Mutating an antibody Fv against a cupin domain

The target is a Cupin type-2 domain-containing protein from the TACK group.

Target sequence: MLSFQLDSLQSKELSKDVLVRLVHGTELTLNYFELKNQDVKIQFHTHPVEHLVVVLEGKLEFIFETQKLILKKKDCLFVPAKTRHTAQVINGPVKALEIYPAAKDEYYNK

Starting Fv, numbered sequentially along each chain: VH: EVQLQQSGAELVKPGASVKLSCTASGFNFTVSVMHWVKQRPEKGLEWIGRILPYNGRSKYDPKFQDKATITADTSSNTAYLQLSSLTSEDTAVYYCAGQEFFALDYWGQGTTLTVSS VL: DIQMTQSPASLSASVGETVTITCRASGNIDGALAWYQQKQGKSPQLLVYNADKLEDGVPSRFSGSGSGTQYSLKINSLQPEDFGSYYCQHSLSSPWTFGGGTKLEIK

Structure prediction before any mutation:
Amino acid sequence: MLSFQLDSLQSKELSKDVLVRLVHGTELTLNYFELKNQDVKIQFHTHPVEHLVVVLEGKLEFIFETQKLILKKKDCLFVPAKTRHTAQVINGPVKALEIYPAAKDEYYNK
Amino acid sequence: EVQLQQSGAELVKPGASVKLSCTASGFNFTVSVMHWVKQRPEKGLEWIGRILPYNGRSKYDPKFQDKATITADTSSNTAYLQLSSLTSEDTAVYYCAGQEFFALDYWGQGTTLTVSS
Amino acid sequence: DIQMTQSPASLSASVGETVTITCRASGNIDGALAWYQQKQGKSPQLLVYNADKLEDGVPSRFSGSGSGTQYSLKINSLQPEDFGSYYCQHSLSSPWTFGGGTKLEIK
Repeated sequence: MLSFQLDSLQSKELSKDVLVRLVHGTELTLNYFELKNQDVKIQFHTHPVEHLVVVLEGKLEFIFETQKLILKKKDCLFVPAKTRHTAQVINGPVKALEIYPAAKDEYYNK
Repeated sequence: EVQLQQSGAELVKPGASVKLSCTASGFNFTVSVMHWVKQRPEKGLEWIGRILPYNGRSKYDPKFQDKATITADTSSNTAYLQLSSLTSEDTAVYYCAGQEFFALDYWGQGTTLTVSS
Repeated sequence: DIQMTQSPASLSASVGETVTITCRASGNIDGALAWYQQKQGKSPQLLVYNADKLEDGVPSRFSGSGSGTQYSLKINSLQPEDFGSYYCQHSLSSPWTFGGGTKLEIK
């Protein structure tokens, strides 16, 4: 059994004003991310696996090819595998969780 | 400051076993992923396997499956590599590496293993 | 298992030159690729992760690129401290295989 505190995790600056903190489990990986400024945009990308996003603070707009969704505190979103999207801060700073299959090794092997 | 401190050089006979250690500081060992990497003289890097310290689950490159055993002790922040049935092919430098993020973020200084009759 | 084919195996270049090292994966690794530098007698050090993200403290003359199965490390304006060996590695699935390495010799 593992317990941890999100703000005590080691952070890495992935890009300007984008912080990530990761916890690797057997079945799940958790990414606690922070978008520190109002002008932070995450470029278009895809994920090979489904991601669950949970917003803890602020407002974050997800932009898909077909729609836009705004998430605020306690809003959650499943992003399907291989779905192109980007995100931008609407009301920052944003703190959020991104949870996805830790078995990306096994997912890709299948 | 992150440090991965590896045990000292080993000189062992063929057929023996050896257990190498790697003690971590400066990051949360328990929630990280610990890897072991082999490098023979004039050869490249070979990934041996990895372990999740919090539950002891490990995975190996198939060619090391019957050679190597990776363990971890979260109370001492130490990962171990045990190599069995040693041959001259096991003579190498062995690195531990820590993964906190997306790649092998931290590397130990390496442990030289010499298998000699 | 995914195999990494790295080229060239060795490379000589002068200070100030720009060099490119390539890695090809035997299957799509979806950007799950890292580059490491190993100076003589030292441990490897992470240079690039996620194909194009520069590790903190790595000089901006280093850059990674690529997608799918084709990846490159570019070193602009080579410095004397850049000589050594370079390795790519995928992290898509077990085993996390390395490329064969590139030995970079400065003049």

Every structure and change in binding described here comes from prediction, with nothing measured.

1. What happens if we combine VH F101Y with VL S91P? VH F101 rests against target Q10, S11, K12 and L22, and its backbone hydrogen-bonds to target H24; VL S91 only grazes target K104. Predicted affinity falls sharply, and the mutant cannot be placed reliably on the target. The added hydroxyl may be hard to bury, or proline may distort CDR-L3.

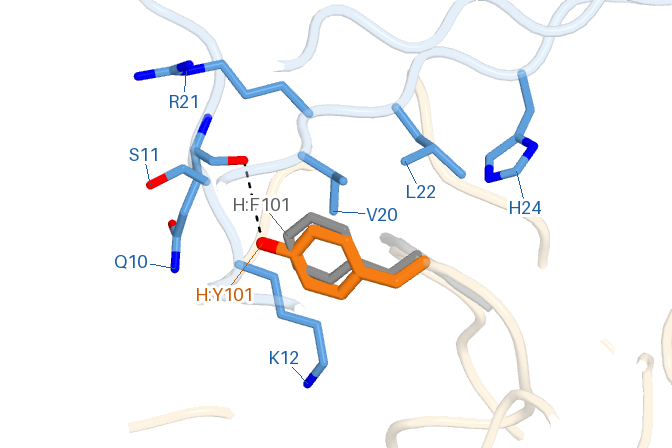
VH F101Y is shown with the old side chain in gray, the new one in orange, and target residues including Q10, K12, L22 and H24 in blue. Only one of the repeated predictions is pictured each time, with dashes for its possible hydrogen bonds; a bond that most other predictions lack is treated as absent in the text.

2. How does leucine fare in VH V33L and VH F102L? The valine touches target H24, while the phenylalanine covers target V20 and L22. The pair is predicted to weaken binding greatly, and no dependable complex emerges. Both sites stay hydrophobic, so shape is the likely issue: leucine is bulkier than valine and lacks the broad face of phenylalanine.

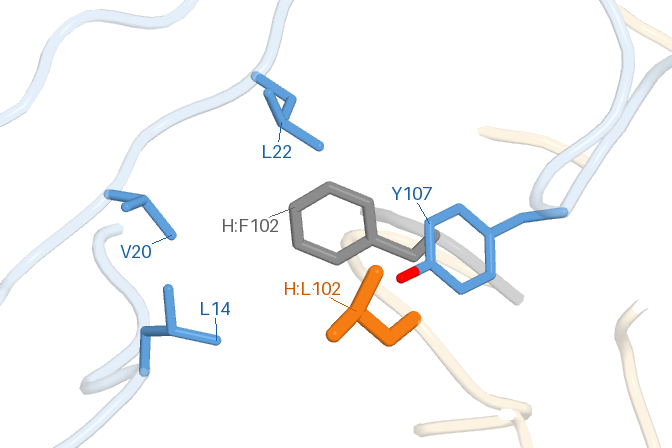
VH F102L is shown with target L14, V20, L22 and Y107.

3. What about VL S93V alone, at a CDR-L3 serine that just brushes target D105? Predicted affinity is essentially unchanged, so the mutation is not kept. The valine settles against target A103, but this small nonpolar contact may only offset the loss of a polar hydroxyl.

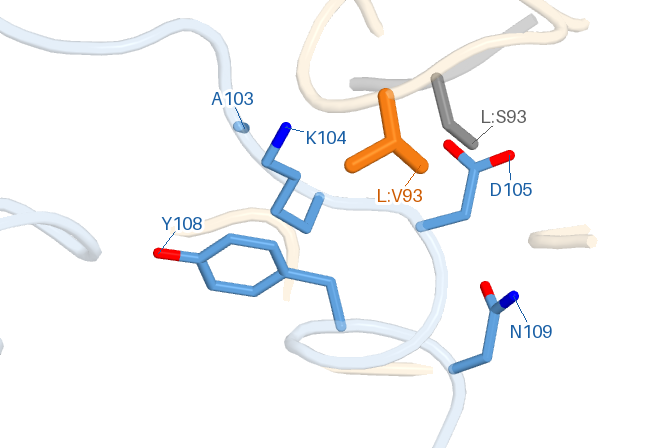
VL S93V appears beside target A103, K104, D105 and Y108.

4. Suppose CDR-H3 takes two glutamines, VH E100Q and VH F101Q: what follows? The glutamate lies against target Q10, and the phenylalanine spans target Q10 to K12 and L22, with a backbone hydrogen bond to H24. The predicted effect is strongly negative, leaving the binding geometry uncertain. A flexible amide is probably a poor substitute for a well-packed ring, although the lost charge could also matter.

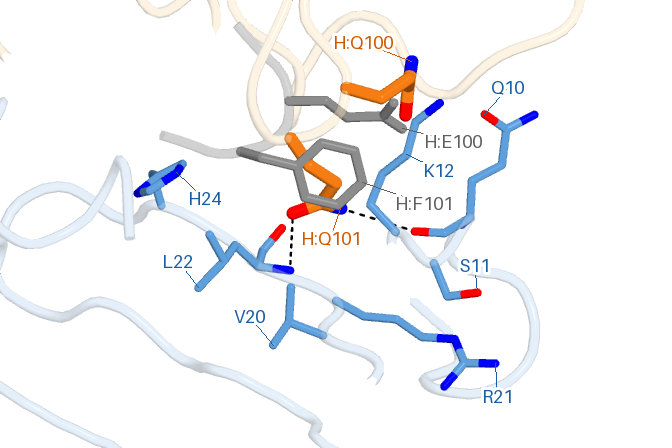
VH E100Q and F101Q are drawn with target Q10, S11, K12, L22 and H24.

5. Which way do VH F102I and VL E55G move things? VH F102 sits on target V20 and L22, and VL E55 forms a salt bridge with target K12. Predicted affinity decreases steeply, with no trustworthy structure to inspect. Glycine cannot make the salt bridge, and branched isoleucine may fit the hydrophobic patch less well than a flat ring. Either could account for the loss.

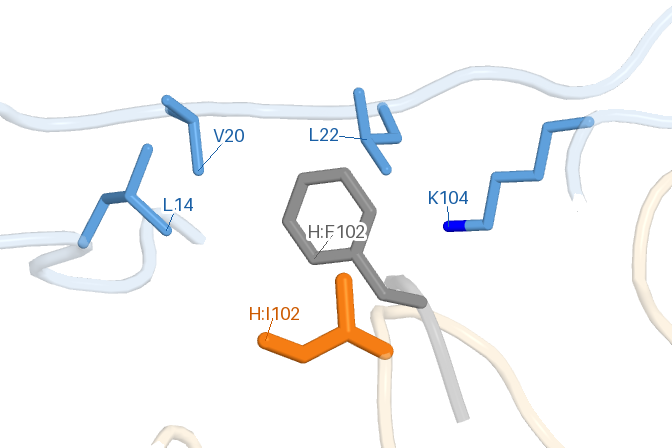
VH F102I is seen near target L14, V20, L22 and K104.

6. What does VH T30Y do in CDR-H1, where threonine makes only glancing contact with target L2? This mutation is computed to be highly unfavorable. No clear bound arrangement results, and the light original contact does not explain why. Perhaps the large ring crowds the target's N-terminus or reshapes its own loop.

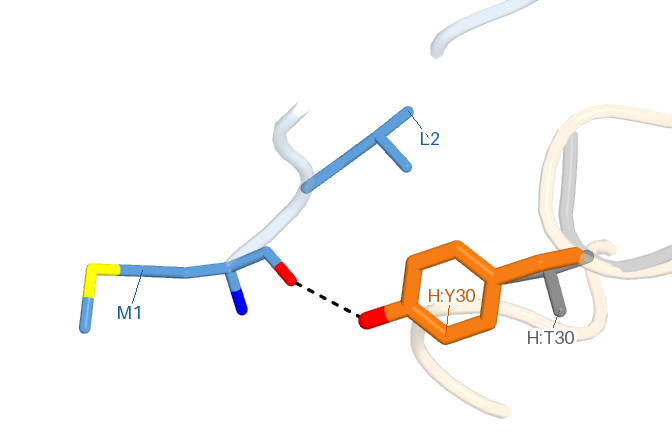
VH T30Y is shown next to target M1 and L2.

7. Where do VH Y54E and VH Y106L take us? VH Y54 leans on target L2 and G25 and hydrogen-bonds to the backbone of target T26, whereas VH Y106 skims target Q10. Together they are predicted to weaken binding severely, and the new contacts are unresolved. Putting a carboxylate beside a leucine is a plausible cost, but the CDR-H3 mutation may contribute.

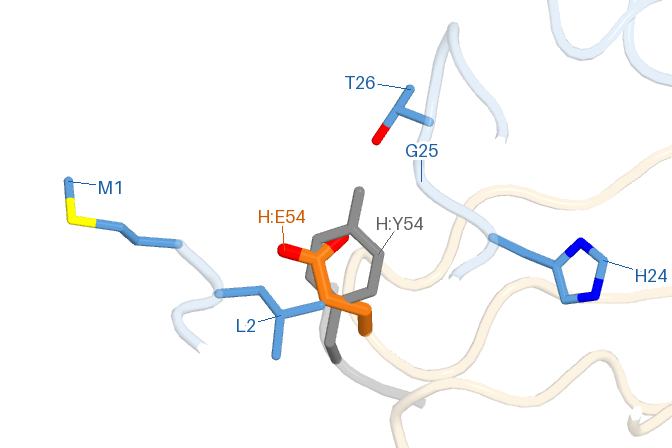
VH Y54E appears with target L2, H24, G25 and T26.

8. What would you expect from VH D105A with VL W96L? The VH aspartate has no lasting contact with the target, and the tryptophan just reaches the target's own D105. Predicted affinity falls a long way, and the mutant has no well-defined position on the target. Such residues commonly lie near the junction of VH and VL, so the pair may disturb the support beneath the binding loops.

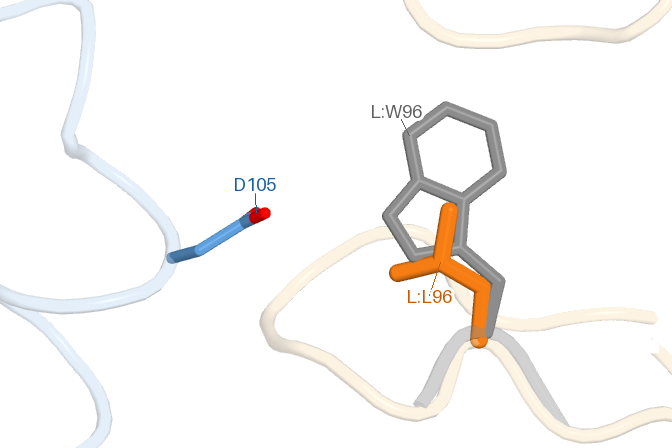
VL W96L is laid onto the pose of the parent sequence, near target D105.

9. And VH D105N by itself, which swaps acid for amide at that same site without a persistent target contact? The predicted effect is strongly negative, with no reliable complex. Here the loss belongs to one mutation, though direct contacts do not account for it. The charge may help organize the base of CDR-H3 or attract nearby target K12.

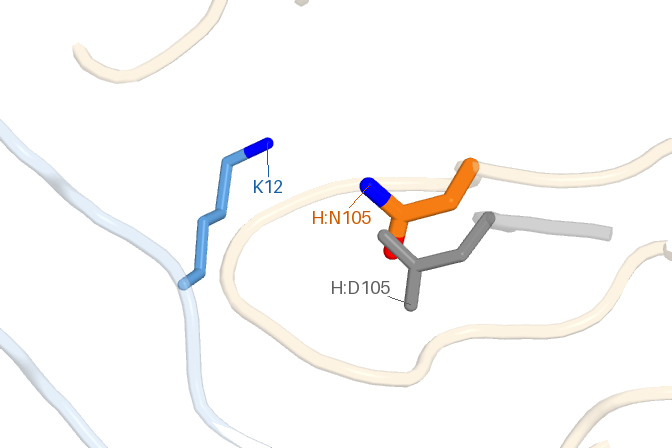
VH D105N is drawn with target K12.

10. How does the interface respond to VH L52H, at a CDR-H2 leucine resting on target T26? Predicted affinity rises, and this mutant becomes the parent sequence. Histidine contacts target H24, G25 and T26 and hydrogen-bonds to the G25 backbone. Nearby, VH V31 gains contact with target V23 and a backbone-to-backbone hydrogen bond with target H24. A ring that can both pack and hydrogen-bond seems to suit this exposed stretch of main chain.

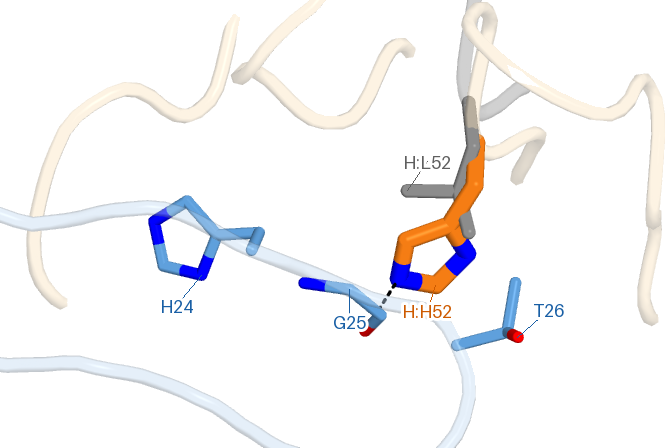
VH L52H is shown beside target H24, G25 and T26.

11. Does VL K53I make a difference, given that the lysine now only skims target L14? Predicted affinity holds about level, and the parent sequence stays. Isoleucine touches that leucine just as lightly. Elsewhere VH F102 picks up target L14 while VL L92 loses target Y108, shifts that may cancel.

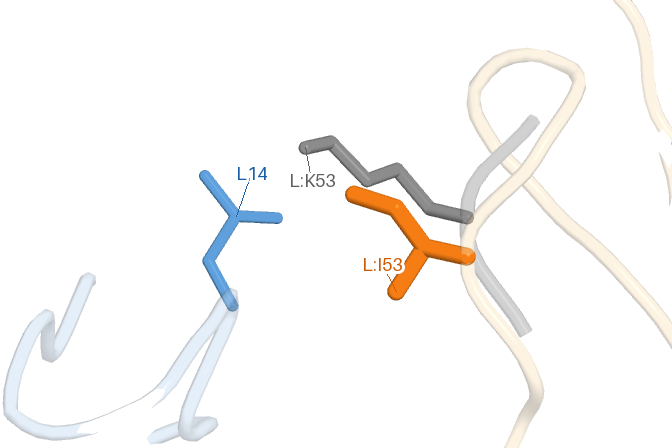
VL K53I appears next to target L14.

12. What comes of pairing VH V31I with VL D30Y? The valine contacts target L2 and V23 and shares a backbone hydrogen bond with target H24; the aspartate grazes target P48 and Y108. The pair is predicted to strengthen binding, and both mutations join the parent sequence. VH I31 retains only the L2 contact, while VL Y30 lies against target H47 and P48. Aromatic rings often pack well on proline, making tyrosine a plausible contributor, but neither mutation is tested alone.

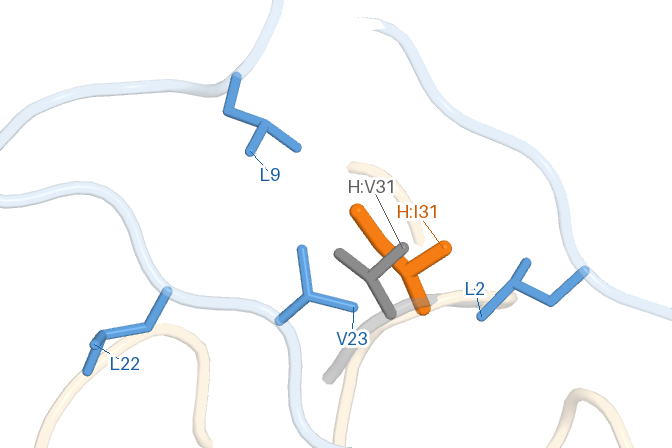
VH V31I is seen with target L2, L9, L22 and V23.

13. What if VL S93V is made together with VL S94D? In this parent sequence, VL S93 contacts target K104 and Y108 and hydrogen-bonds to target D105, while VL S94 lightly touches target A103 and D105. Predicted affinity increases, and both mutations are carried forward. Valine fits against target K104, D105 and Y108 without the hydrogen bond, aspartate stays peripheral, and VL L92 loses contact with target P48. Since valine alone was neutral in mutant 3, the gain could reflect the added charge near target K104, the altered background, or the combination.

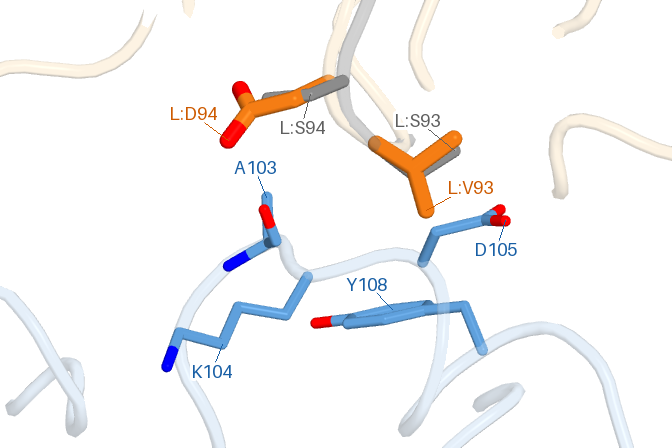
VL S93V and S94D are drawn with target A103, K104, D105 and Y108.

14. How does VH H52N compare, when the histidine now rests on target H24 and T26? It is computed to be unfavorable, so histidine stays. Yet asparagine hydrogen-bonds to the backbone of target H24 and G25 and still touches T26. VH I31 also gains a backbone hydrogen bond to target H24, and VL L92 regains target P48. These contacts do not explain the loss; possibly the new bonds fail to repay the cost of stripping water from the amide.

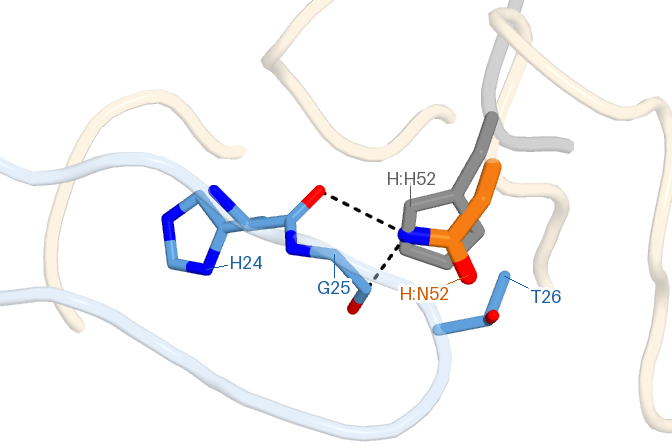
VH H52N is shown with target H24, G25 and T26.

15. What is the effect of VH R50I? This arginine began with a salt bridge to target D105, but in the parent sequence it merely brushes target A103. Predicted affinity scarcely moves, and the mutation is left behind. Isoleucine makes no consistent target contact, suggesting that this position contributes little by now.

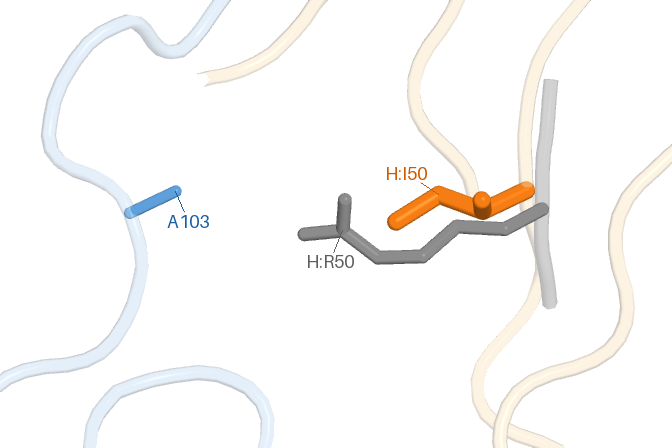
VH R50I appears near target A103.

16. What do VH Y54K and VH D105L do together? The tyrosine covers target L2 and G25, and the aspartate now just reaches target K12. Predicted affinity decreases greatly, and no convincing complex is found. Both positions have figured in earlier losses. Mutant 9 suggests that removing the aspartate could be enough, so the tyrosine's share remains unknown.

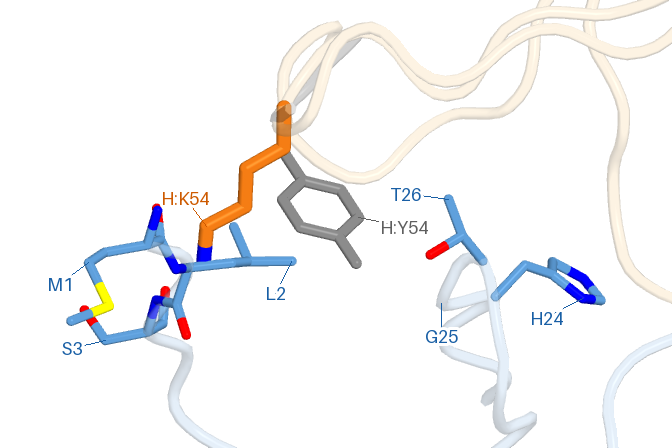
VH Y54K is overlaid on the pose of the parent sequence, with target L2, H24, G25 and T26.

17. How about VH Q99A with VL V93F? The glutamine has marginal contact with target H24, and the valine sits among target K104, D105 and Y108. The predicted effect is large and negative, and the mutant's placement is uncertain. Phenylalanine may be too big for the valine's space, or alanine may remove support from CDR-H3.

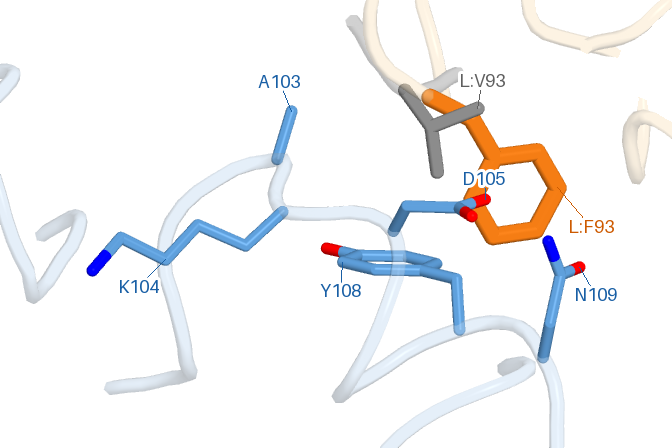
VL V93F is placed on the pose of the parent sequence, beside target A103, K104, D105 and Y108.

18. What happens with VH H52L, which restores the original leucine where histidine contacts target H24 and T26? Predicted affinity is about the same, and the parent sequence is retained. Leucine contacts only target T26, VH Y54 loses target G25, and VH R57 loses target T26, while VL V93 gains target A103. The advantage of histidine in mutant 10 apparently depends on the surrounding sequence.

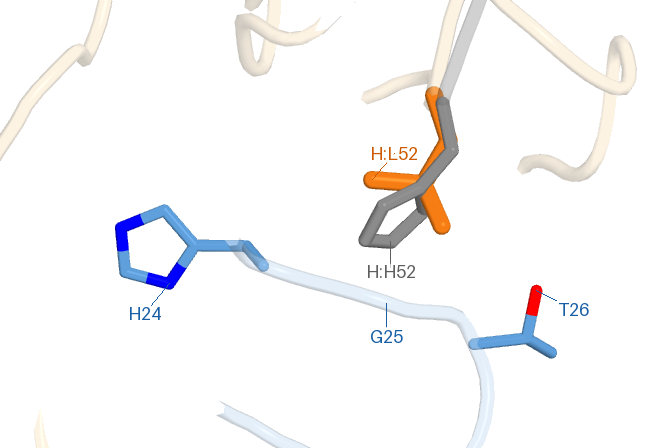
VH H52L is drawn beside target H24, G25 and T26.

The best design overall is mutant 13, carrying VH V31I and L52H with VL D30Y, S93V and S94D. Its predicted binding is far stronger than that of the starting Fv, although confidence in the modelled interface is moderate.

Final sequence: VH: EVQLQQSGAELVKPGASVKLSCTASGFNFTISVMHWVKQRPEKGLEWIGRIHPYNGRSKYDPKFQDKATITADTSSNTAYLQLSSLTSEDTAVYYCAGQEFFALDYWGQGTTLTVSS VL: DIQMTQSPASLSASVGETVTITCRASGNIYGALAWYQQKQGKSPQLLVYNADKLEDGVPSRFSGSGSGTQYSLKINSLQPEDFGSYYCQHSLVDPWTFGGGTKLEIK

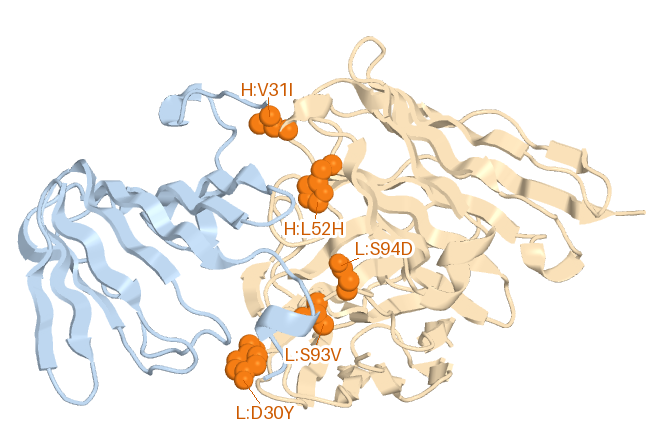
The whole final complex is shown with the target in pale blue, the binder in pale orange, and side chains that differ from the start as orange spheres.

So what does this target want from a binder? The predictions favor an aromatic center, with VH F101 against target Q10 to K12 and L22, its backbone bonded to target H24, and VH F102 over target L14, V20 and L22. Alongside, VL Y49 and K53 cover target L14, and acidic VL E55 pairs with target K12. Every mutant replacing either phenylalanine fares much worse, though each also carries a second mutation.

Around target L2 and H24 to T26, the favored design has hydrophobic VH I31 and V33, aromatic VH Y54, and histidine at VH 52, where leucine does about as well in the final background and asparagine does worse. On the other flank, it sets the ring of VL Y30 on target P48 and compact VL V93 against target K104, D105 and Y108, with acidic VL D94 next door. The evidence for these VL gains comes from paired mutations.

The predictions argue against tyrosine at VH 30 and against replacing VH D105, although both sites have little direct contact with the target. Paired losses also suggest caution with a charge at VH 54, proline at VL 91 or a large ring at VL 93. Overall, they favor preserving CDR-H3 and its supports while refining the packing in the loops around it.